# A nanobody against a helical surface of an aldolase

The surface covered by the binder was largely helical, with nonpolar side chains set among acidic and basic ones. It belonged to an aldolase from Alphaproteobacteria, of which the sequence shown may be a single domain. All structures and binding outcomes described here were predicted by computation, not measured.

Target sequence: MSFDDRKKASEKKFEMDQQSMFKIEARASKLIGAWAAEKMGLEGDAIAEYAKEVVVANLDEPGYDDVKRKLMGDFSEYEVSVSEHEIDHMIIKFVEMATEQVLQDTKG

Starting nanobody sequence: QVQLVESGGGLVQAGGSLRLSCAASGFIFDADVLAWYRQAPGKEREWVAAIIGKTGKTKYADSVKGRFTISRDNAKNTVYLQMNSLKPEDTAVYYCYVLSDDQYWGQGTQVTVSA

Computed backbone of the complex, before any changes:
Amino acid sequence: MSFDDRKKASEKKFEMDQQSMFKIEARASKLIGAWAAEKMGLEGDAIAEYAKEVVVANLDEPGYDDVKRKLMGDFSEYEVSVSEHEIDHMIIKFVEMATEQVLQDTKG
Amino acid sequence: QVQLVESGGGLVQAGGSLRLSCAASGFIFDADVLAWYRQAPGKEREWVAAIIGKTGKTKYADSVKGRFTISRDNAKNTVYLQMNSLKPEDTAVYYCYVLSDDQYWGQGTQVTVSA
Repeated sequence: MSFDDRKKASEKKFEMDQQSMFKIEARASKLIGAWAAEKMGLEGDAIAEYAKEVVVANLDEPGYDDVKRKLMGDFSEYEVSVSEHEIDHMIIKFVEMATEQVLQDTKG
Repeated sequence: QVQLVESGGGLVQAGGSLRLSCAASGFIFDADVLAWYRQAPGKEREWVAAIIGKTGKTKYADSVKGRFTISRDNAKNTVYLQMNSLKPEDTAVYYCYVLSDDQYWGQGTQVTVSA
């Protein structure tokens, strides 16, 4: 993850209220988890279940450090060829997607 | 739309046990995550335990591993936290948490562990 990418993610988080931040983090973690599950070759219901494990990994504290650590460990175990920088980039991408989706849901 | 009501808190001596219940008025079967959090006075809310999806895989914070057990009863639409070997540092308000289409929190139940 580039320094600028981390700064942009932090600024979006700062601009949101705390309730929206919890919803965004849960949504982002599910998206990240589904992507990671597919990289590991998981199929069917296993994709959704892994995504939920990523959500649980993110429950401890705000931010995505725990998610990143989980992905790096699991990718290593499954011999997935995804660099730390690519993981950082995808986390930012999915946080942006989750933010848009949560805002669309609140507009109703 | 989902309401969560915790019960089973109270005062207990160190070394004792309590069983917390969280009754849900909704779709706990389809929940992505069922969890317990706690908040001690002057501290941030901290995660305690979780059940993941339909598989029922459980995870615990290091501070409670081996002492607490999270479980569910789908027929009663209820989540439980069995707390054994309680310590004064477990004193907190305990909150039930459900993640599904949205996130839902209970109002909390007080657990006080005296020395």

Residues are numbered sequentially along each chain, not by an antibody convention. At the outset, the binder's CDR1 loop met target K30, K52, V55 and V56, CDR2 met K52, E53 and V56, and CDR3 met K23 and A26. Binder framework residue W47 rested against target L59 and D60. Each mutant was made from, and compared with, the best design so far, called the reference. All substitutions were in the binder.

1. Against the target, the Q103V form was predicted to perform far better than the reference. In CDR3, glutamine had lain against target K23, and valine kept that contact while adding F22. Binder L99 also reached target K30, to which the backbone of binder S100 now made a hydrogen bond. A compact nonpolar side chain plausibly suited the phenylalanine ring and the hydrocarbon stem of the lysine. This mutant became the reference.

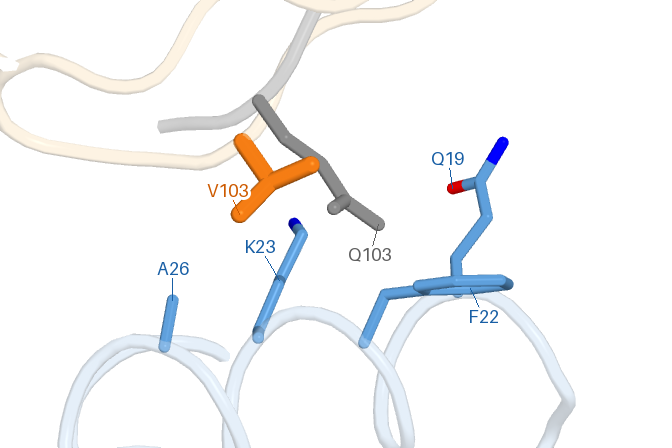
Q103V is shown with target Q19, F22, K23 and A26, with the old side chain in gray, the new one in orange and target residues in blue. Only one of the repeated predictions is pictured each time, with dashes for its possible hydrogen bonds; the discussion ignores those that don't recur across predictions.

2. Consider D32K with D102N: predicted affinity was sharply lowered relative to the reference. D32, in CDR1, had formed salt bridges with target K30 and K52, whereas lysine held no lasting contact. In CDR3, N102 still touched target K23 but lacked the aspartate's salt bridge. Both substitutions made the binder more positive opposite lysines, a likely cause that could not be apportioned between them. Neither was kept.

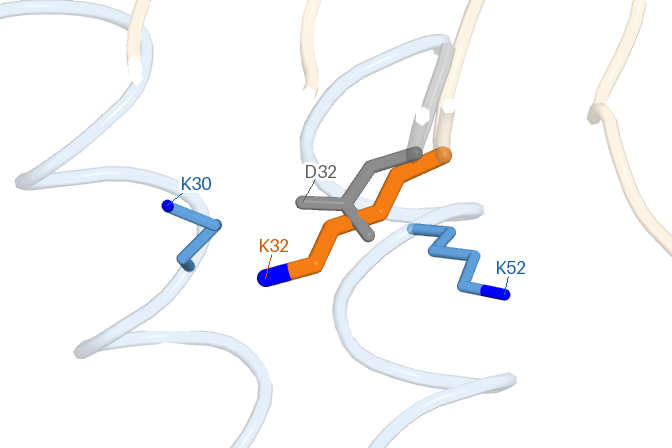
D32K is shown with target K30 and K52.

3. The short version for A31E was that binding was likely unchanged. The CDR1 alanine had made no persistent contact, and glutamate only grazed target K52. Binder V33 gained contact with that lysine, while binder D32 lost its salt bridges to target K30 and K52. Either these shifts offset each other or the bridges were worth little. The reference stood.

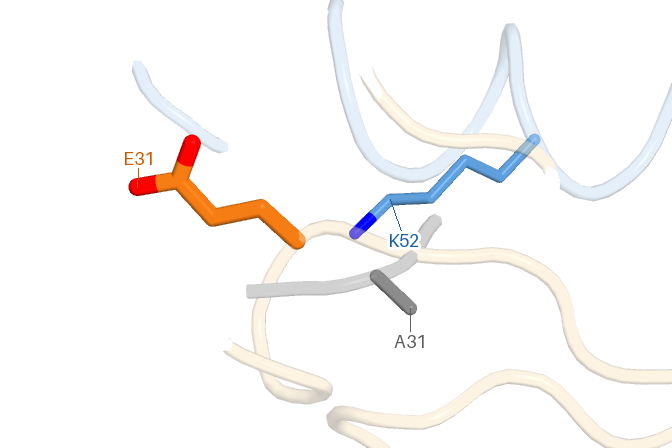
A31E is shown near target K52, with the old binder superimposed on the new pose.

4. Introducing D32Q and I52V gave looser predicted binding. Q32 made a hydrogen bond to target K30 and leaned on K52, without the former salt bridges. In CDR2, isoleucine had spanned target K52, E53 and V56, but the shorter valine reached only K52. The backbone bond from binder S100 to target K30 also disappeared. Thinner packing may have contributed, although neither substitution was tested alone, and both were dropped.

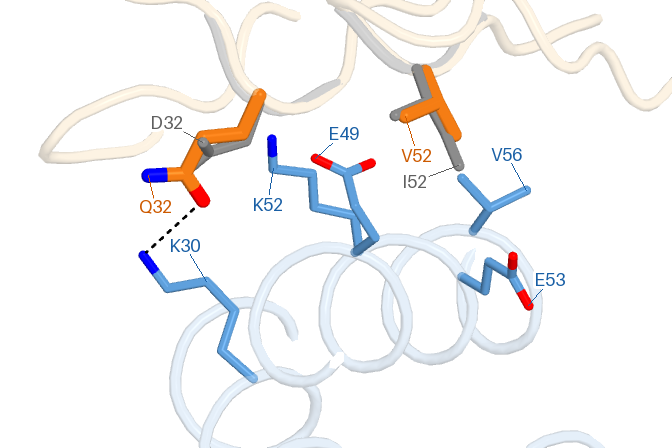
I52V and D32Q are shown with target K30, E49, K52, E53 and V56.

5. In this binder, K57R reduced predicted binding. Lysine and arginine at this CDR2 position each formed a salt bridge with target E53, but in the mutant binder I52 no longer touched that glutamate. The broader guanidinium group may have disturbed the neighboring packing even though the charge was conserved. Lysine was retained.

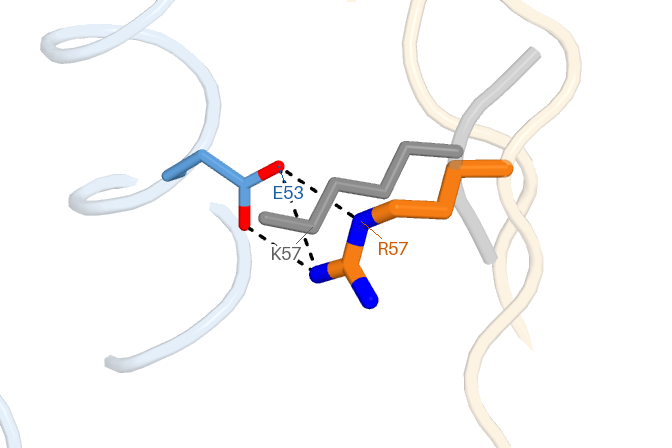
K57R is shown with target E53.

6. Predicted binding by the mutant carrying K54T and Y97F trailed that of the reference. K54, in CDR2, had paired with target D45 and lain along E49, whereas threonine made hydrogen bonds to target E49 and K52. In CDR3, removing the hydroxyl from Y97 exchanged contact with target L59 for F22. Binder L99 and S100 both lost hold of target K30, suggesting a wider shift in the loop. The substitutions, whose effects could not be separated, were discarded.

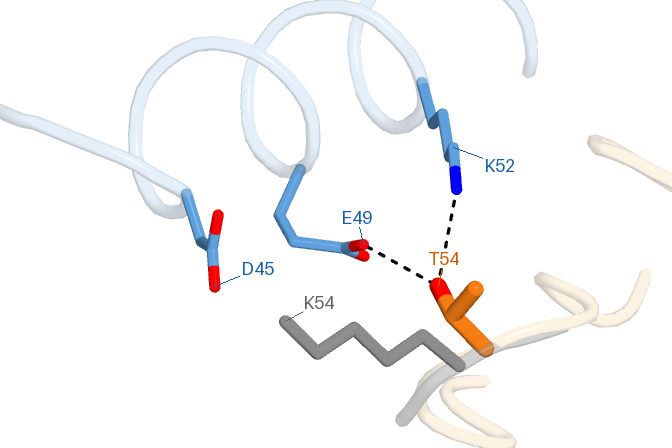
K54T is shown with target D45, E49 and K52.

7. The form with A50Q and K54L was predicted to perform far worse than the reference. In CDR2, A50 had sat against target V56, and K54 had engaged D45 and E49. The mutant could not be placed reliably on the target, so its contacts offered no explanation. Glutamine may have crowded a small nonpolar site, and leucine could not pair with an acid. Neither was adopted.

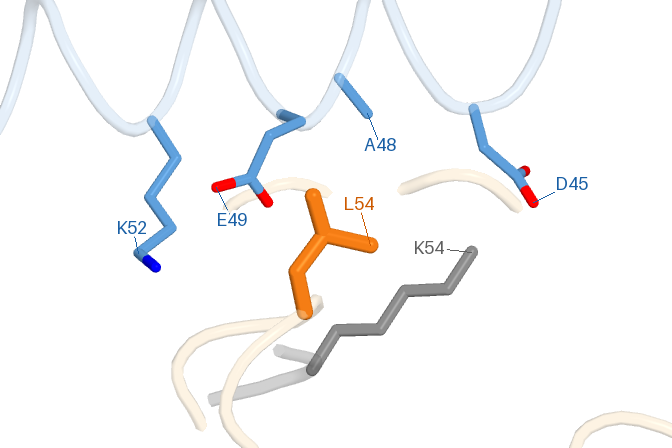
K54L is shown with target D45, A48, E49 and K52.

8. With S100E and V103Y, both in CDR3, predicted affinity fell far below that of the reference. The backbone bond from position 100 to target K30 gave way to a glancing contact, despite glutamate's complementary charge, and binder L99 also left K30. Tyrosine touched target F22 and K23 as valine had, and binder W105 reached target Q19. The larger side chains may have displaced the loop, and the pair was rejected.

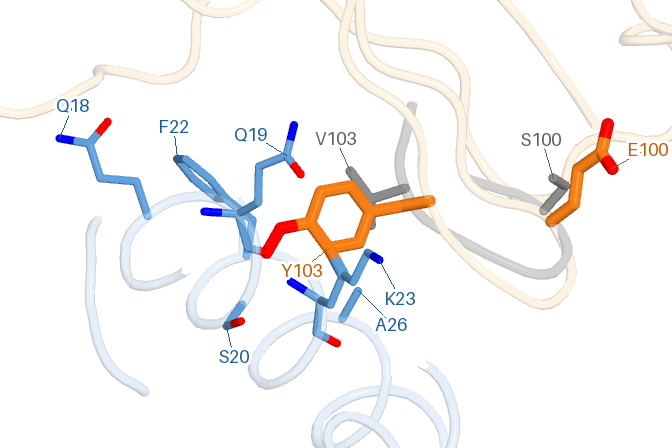
V103Y and S100E are shown with target Q18, Q19, S20, F22, K23 and A26.

9. For L99F with V103P, the verdict was likely much worse binding. Phenylalanine covered target A26, K30 and V55, as leucine had, while proline kept K23 but lost F22. Binder Y37 also lost F22 and binder S100 its bond to K30, although binder D102 gained a salt bridge with target R27. Proline restricts the backbone and lacks an amide hydrogen, so it may have reshaped CDR3. The reference was unchanged.

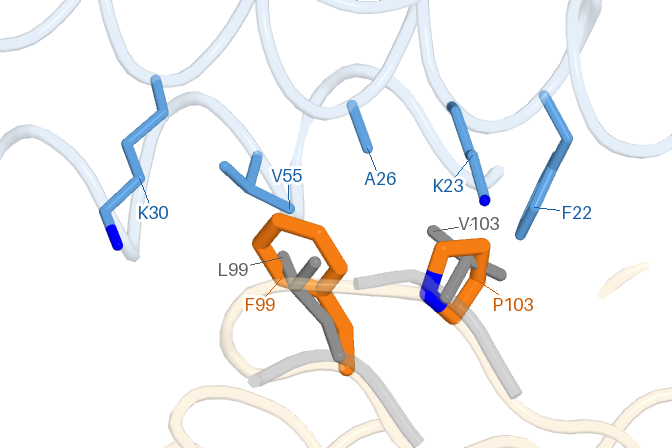
L99F and V103P are shown with target F22, K23, A26, K30 and V55.

10. When T55S and L99F were introduced, the predicted result was tighter binding. In CDR2, serine made a hydrogen bond to target E49, which threonine had merely touched, and binder I52 also reached E49. F99 added target R27 to leucine's partners A26, K30 and V55, plausibly because its ring covered more of the helix. The backbone of binder D101 bonded to R27 and binder W105 to target Q19, while the bond from binder S100 to K30 lapsed. Neither substitution could be credited alone, but the result cast suspicion on proline in mutant 9. This mutant became the reference.

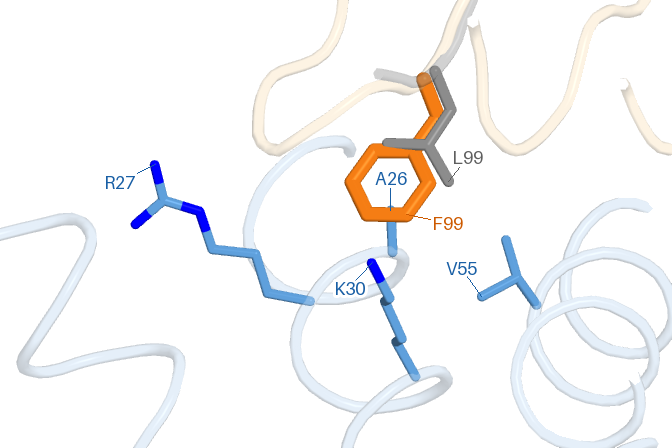
L99F is shown with target A26, R27, K30 and V55.

11. Together, A31E and D32L boosted predicted binding. Both new side chains only brushed target K52, and the salt bridges of D32 were gone. However, the backbone of binder D30 now bonded to K52, binder V33 lay against it, and binder K54 met target E49. Binder I52 and S55 lost their contact and bond, respectively, with E49, and W105 its bond to target Q19. The gain may have come from CDR1 settling differently. A31E alone had been neutral in an earlier background, which pointed to leucine or to the combination. Both were carried forward in the new reference.

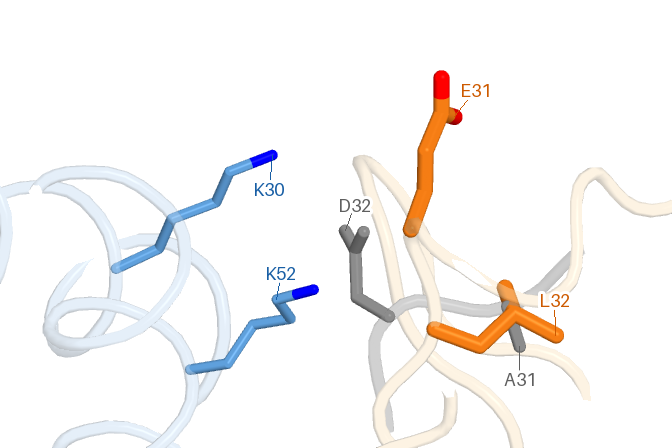
D32L and A31E are shown with target K30 and K52.

12. Binding by the mutant with L32E and I52L was predicted to fall short of the reference. E32 found no stable partner, and leucine at position 52 kept target K52 but lost E53 and V56. Binder E31 gained a salt bridge to K52 and S55 a hydrogen bond to target E49, while binder D30 lost its bond to K52 and K54 its contact with E49. As with valine earlier, a change of shape at position 52 may have cost useful packing. Neither substitution was kept.

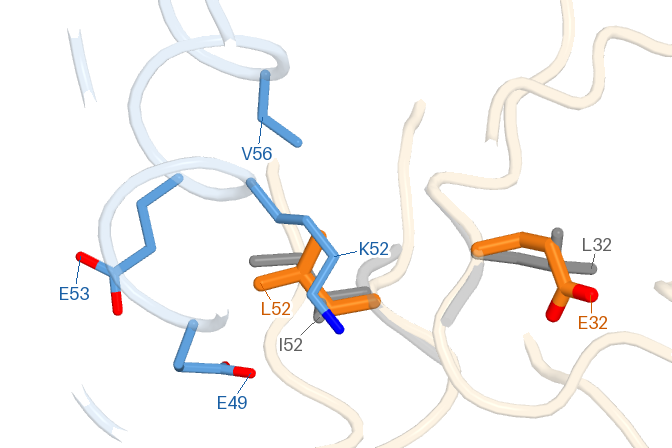
I52L and L32E are shown with target E49, K52, E53 and V56.

13. The K54Y form was expected to perform on a par with the reference. Tyrosine gave up the salt bridge to target D45 and only skimmed D45, E49 and K52. Binder I52 regained contact with E49 and binder S55 its hydrogen bond, perhaps in compensation. The bridge thus appeared dispensable here, so its loss alone might not explain mutants 6 and 7. Lysine stayed.

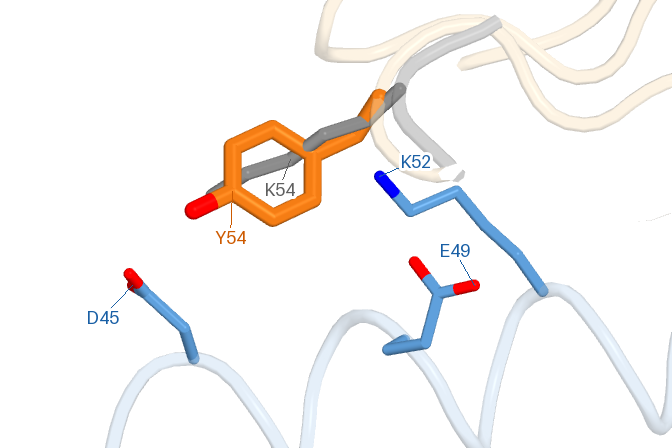
K54Y is shown with target D45, E49 and K52.

14. With I52M and S55R, predicted affinity was lowered. Methionine preserved contact with target K52, E53 and V56, but arginine found no regular partner where serine had been close to E49. Binder K54 exchanged packing against E49 for a backbone hydrogen bond, binder D30 lost its bond to target K52, and binder K57 no longer lay along E53. Two long, flexible side chains may have unsettled CDR2, and both were set aside.

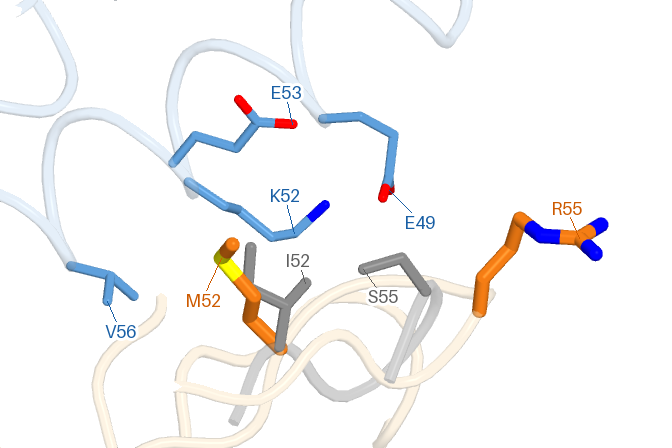
I52M and S55R are shown with target E49, K52, E53 and V56.

15. For K54R, the likely outcome was no change in binding. Arginine preserved the salt bridge to target D45 and the contact with E49, and also rested against D45, while binder K57 lost its packing against target E53. Unlike position 57, this site seemed to accept either basic side chain. The reference remained.

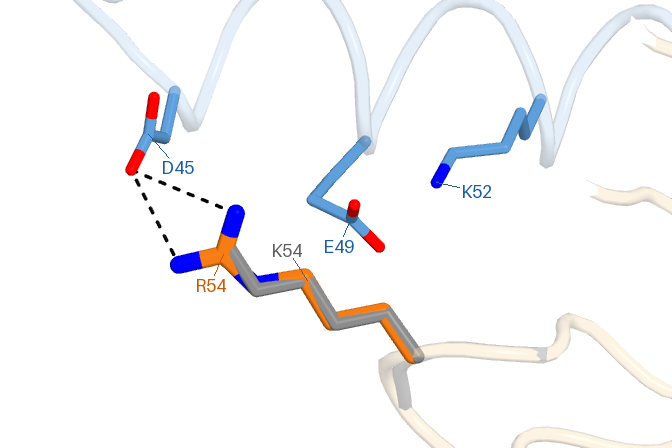
K54R is shown with target D45, E49 and K52.

16. Introducing A35W loosened predicted binding. At the end of CDR1, tryptophan pressed against target L59, which alanine had scarcely reached, and binder R45 gained contact with target F22. However, binder V33 lost target V56, Y97 lost L59, and W105 lost F22. The bulky indole probably wedged established nonpolar contacts apart, and alanine was retained.

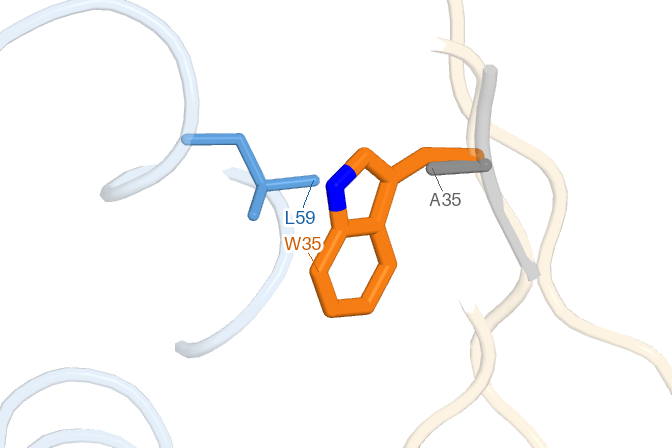
A35W is shown with target L59.

17. D101S did not appreciably alter predicted binding. In CDR3, serine kept the backbone hydrogen bond to target R27 but lacked the aspartate's salt bridge to K30, and binder K57 lost its packing against target E53. The charge at position 101 apparently added little, and the substitution was not adopted.

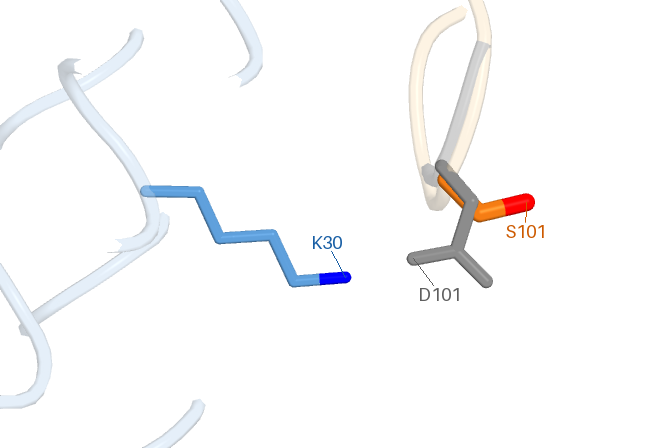
D101S is shown with target K30.

The best design overall was mutant 11, which carried A31E, D32L, T55S, L99F and Q103V. It was predicted to bind far better than the starting nanobody, with a confidently modelled interface.

Final sequence: QVQLVESGGGLVQAGGSLRLSCAASGFIFDELVLAWYRQAPGKEREWVAAIIGKSGKTKYADSVKGRFTISRDNAKNTVYLQMNSLKPEDTAVYYCYVFSDDVYWGQGTQVTVSA

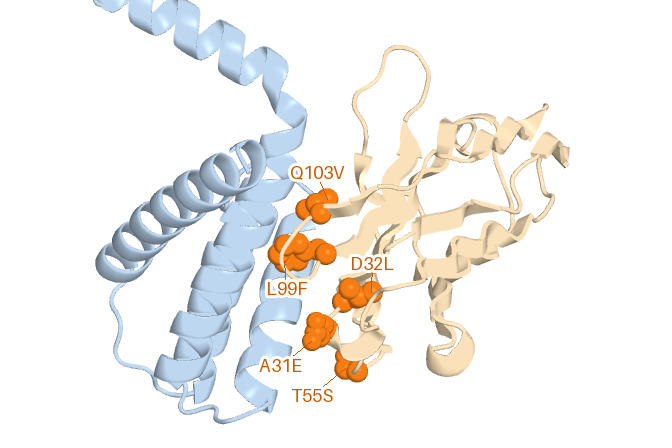
The whole final complex is shown with the target in pale blue, the binder in pale orange and the side chains that differ from the start as orange spheres.

The predictions favored well-fitted nonpolar packing on this target. Binder V33, A50, I52 and the stem of K59 gathered around target V56, while Y37, W47, Y97 and W105 covered L59 and F22, with Y37 also bonding to the L59 backbone. CDR3 fared best with compact valine at position 103 against target K23, and phenylalanine at 99 across A26, R27, K30 and V55. Isoleucine was preferred at 52 and small residues at 35, 50 and 55, although, apart from 35, that evidence came from paired substitutions.

Among polar contacts, the favored design had lysine at 57 opposite target E53, aspartate at 102 opposite K23, and backbone hydrogen bonds from binder D30, S100 and D101 to target K52, K30 and R27, respectively. The salt bridges from positions 32, 54 and 101 could each be given up without predicted loss in at least one setting. The predictions argued against tryptophan at 35 and arginine at 57 and, less directly, against proline or tyrosine at 103 and added positive charge facing the target's lysines.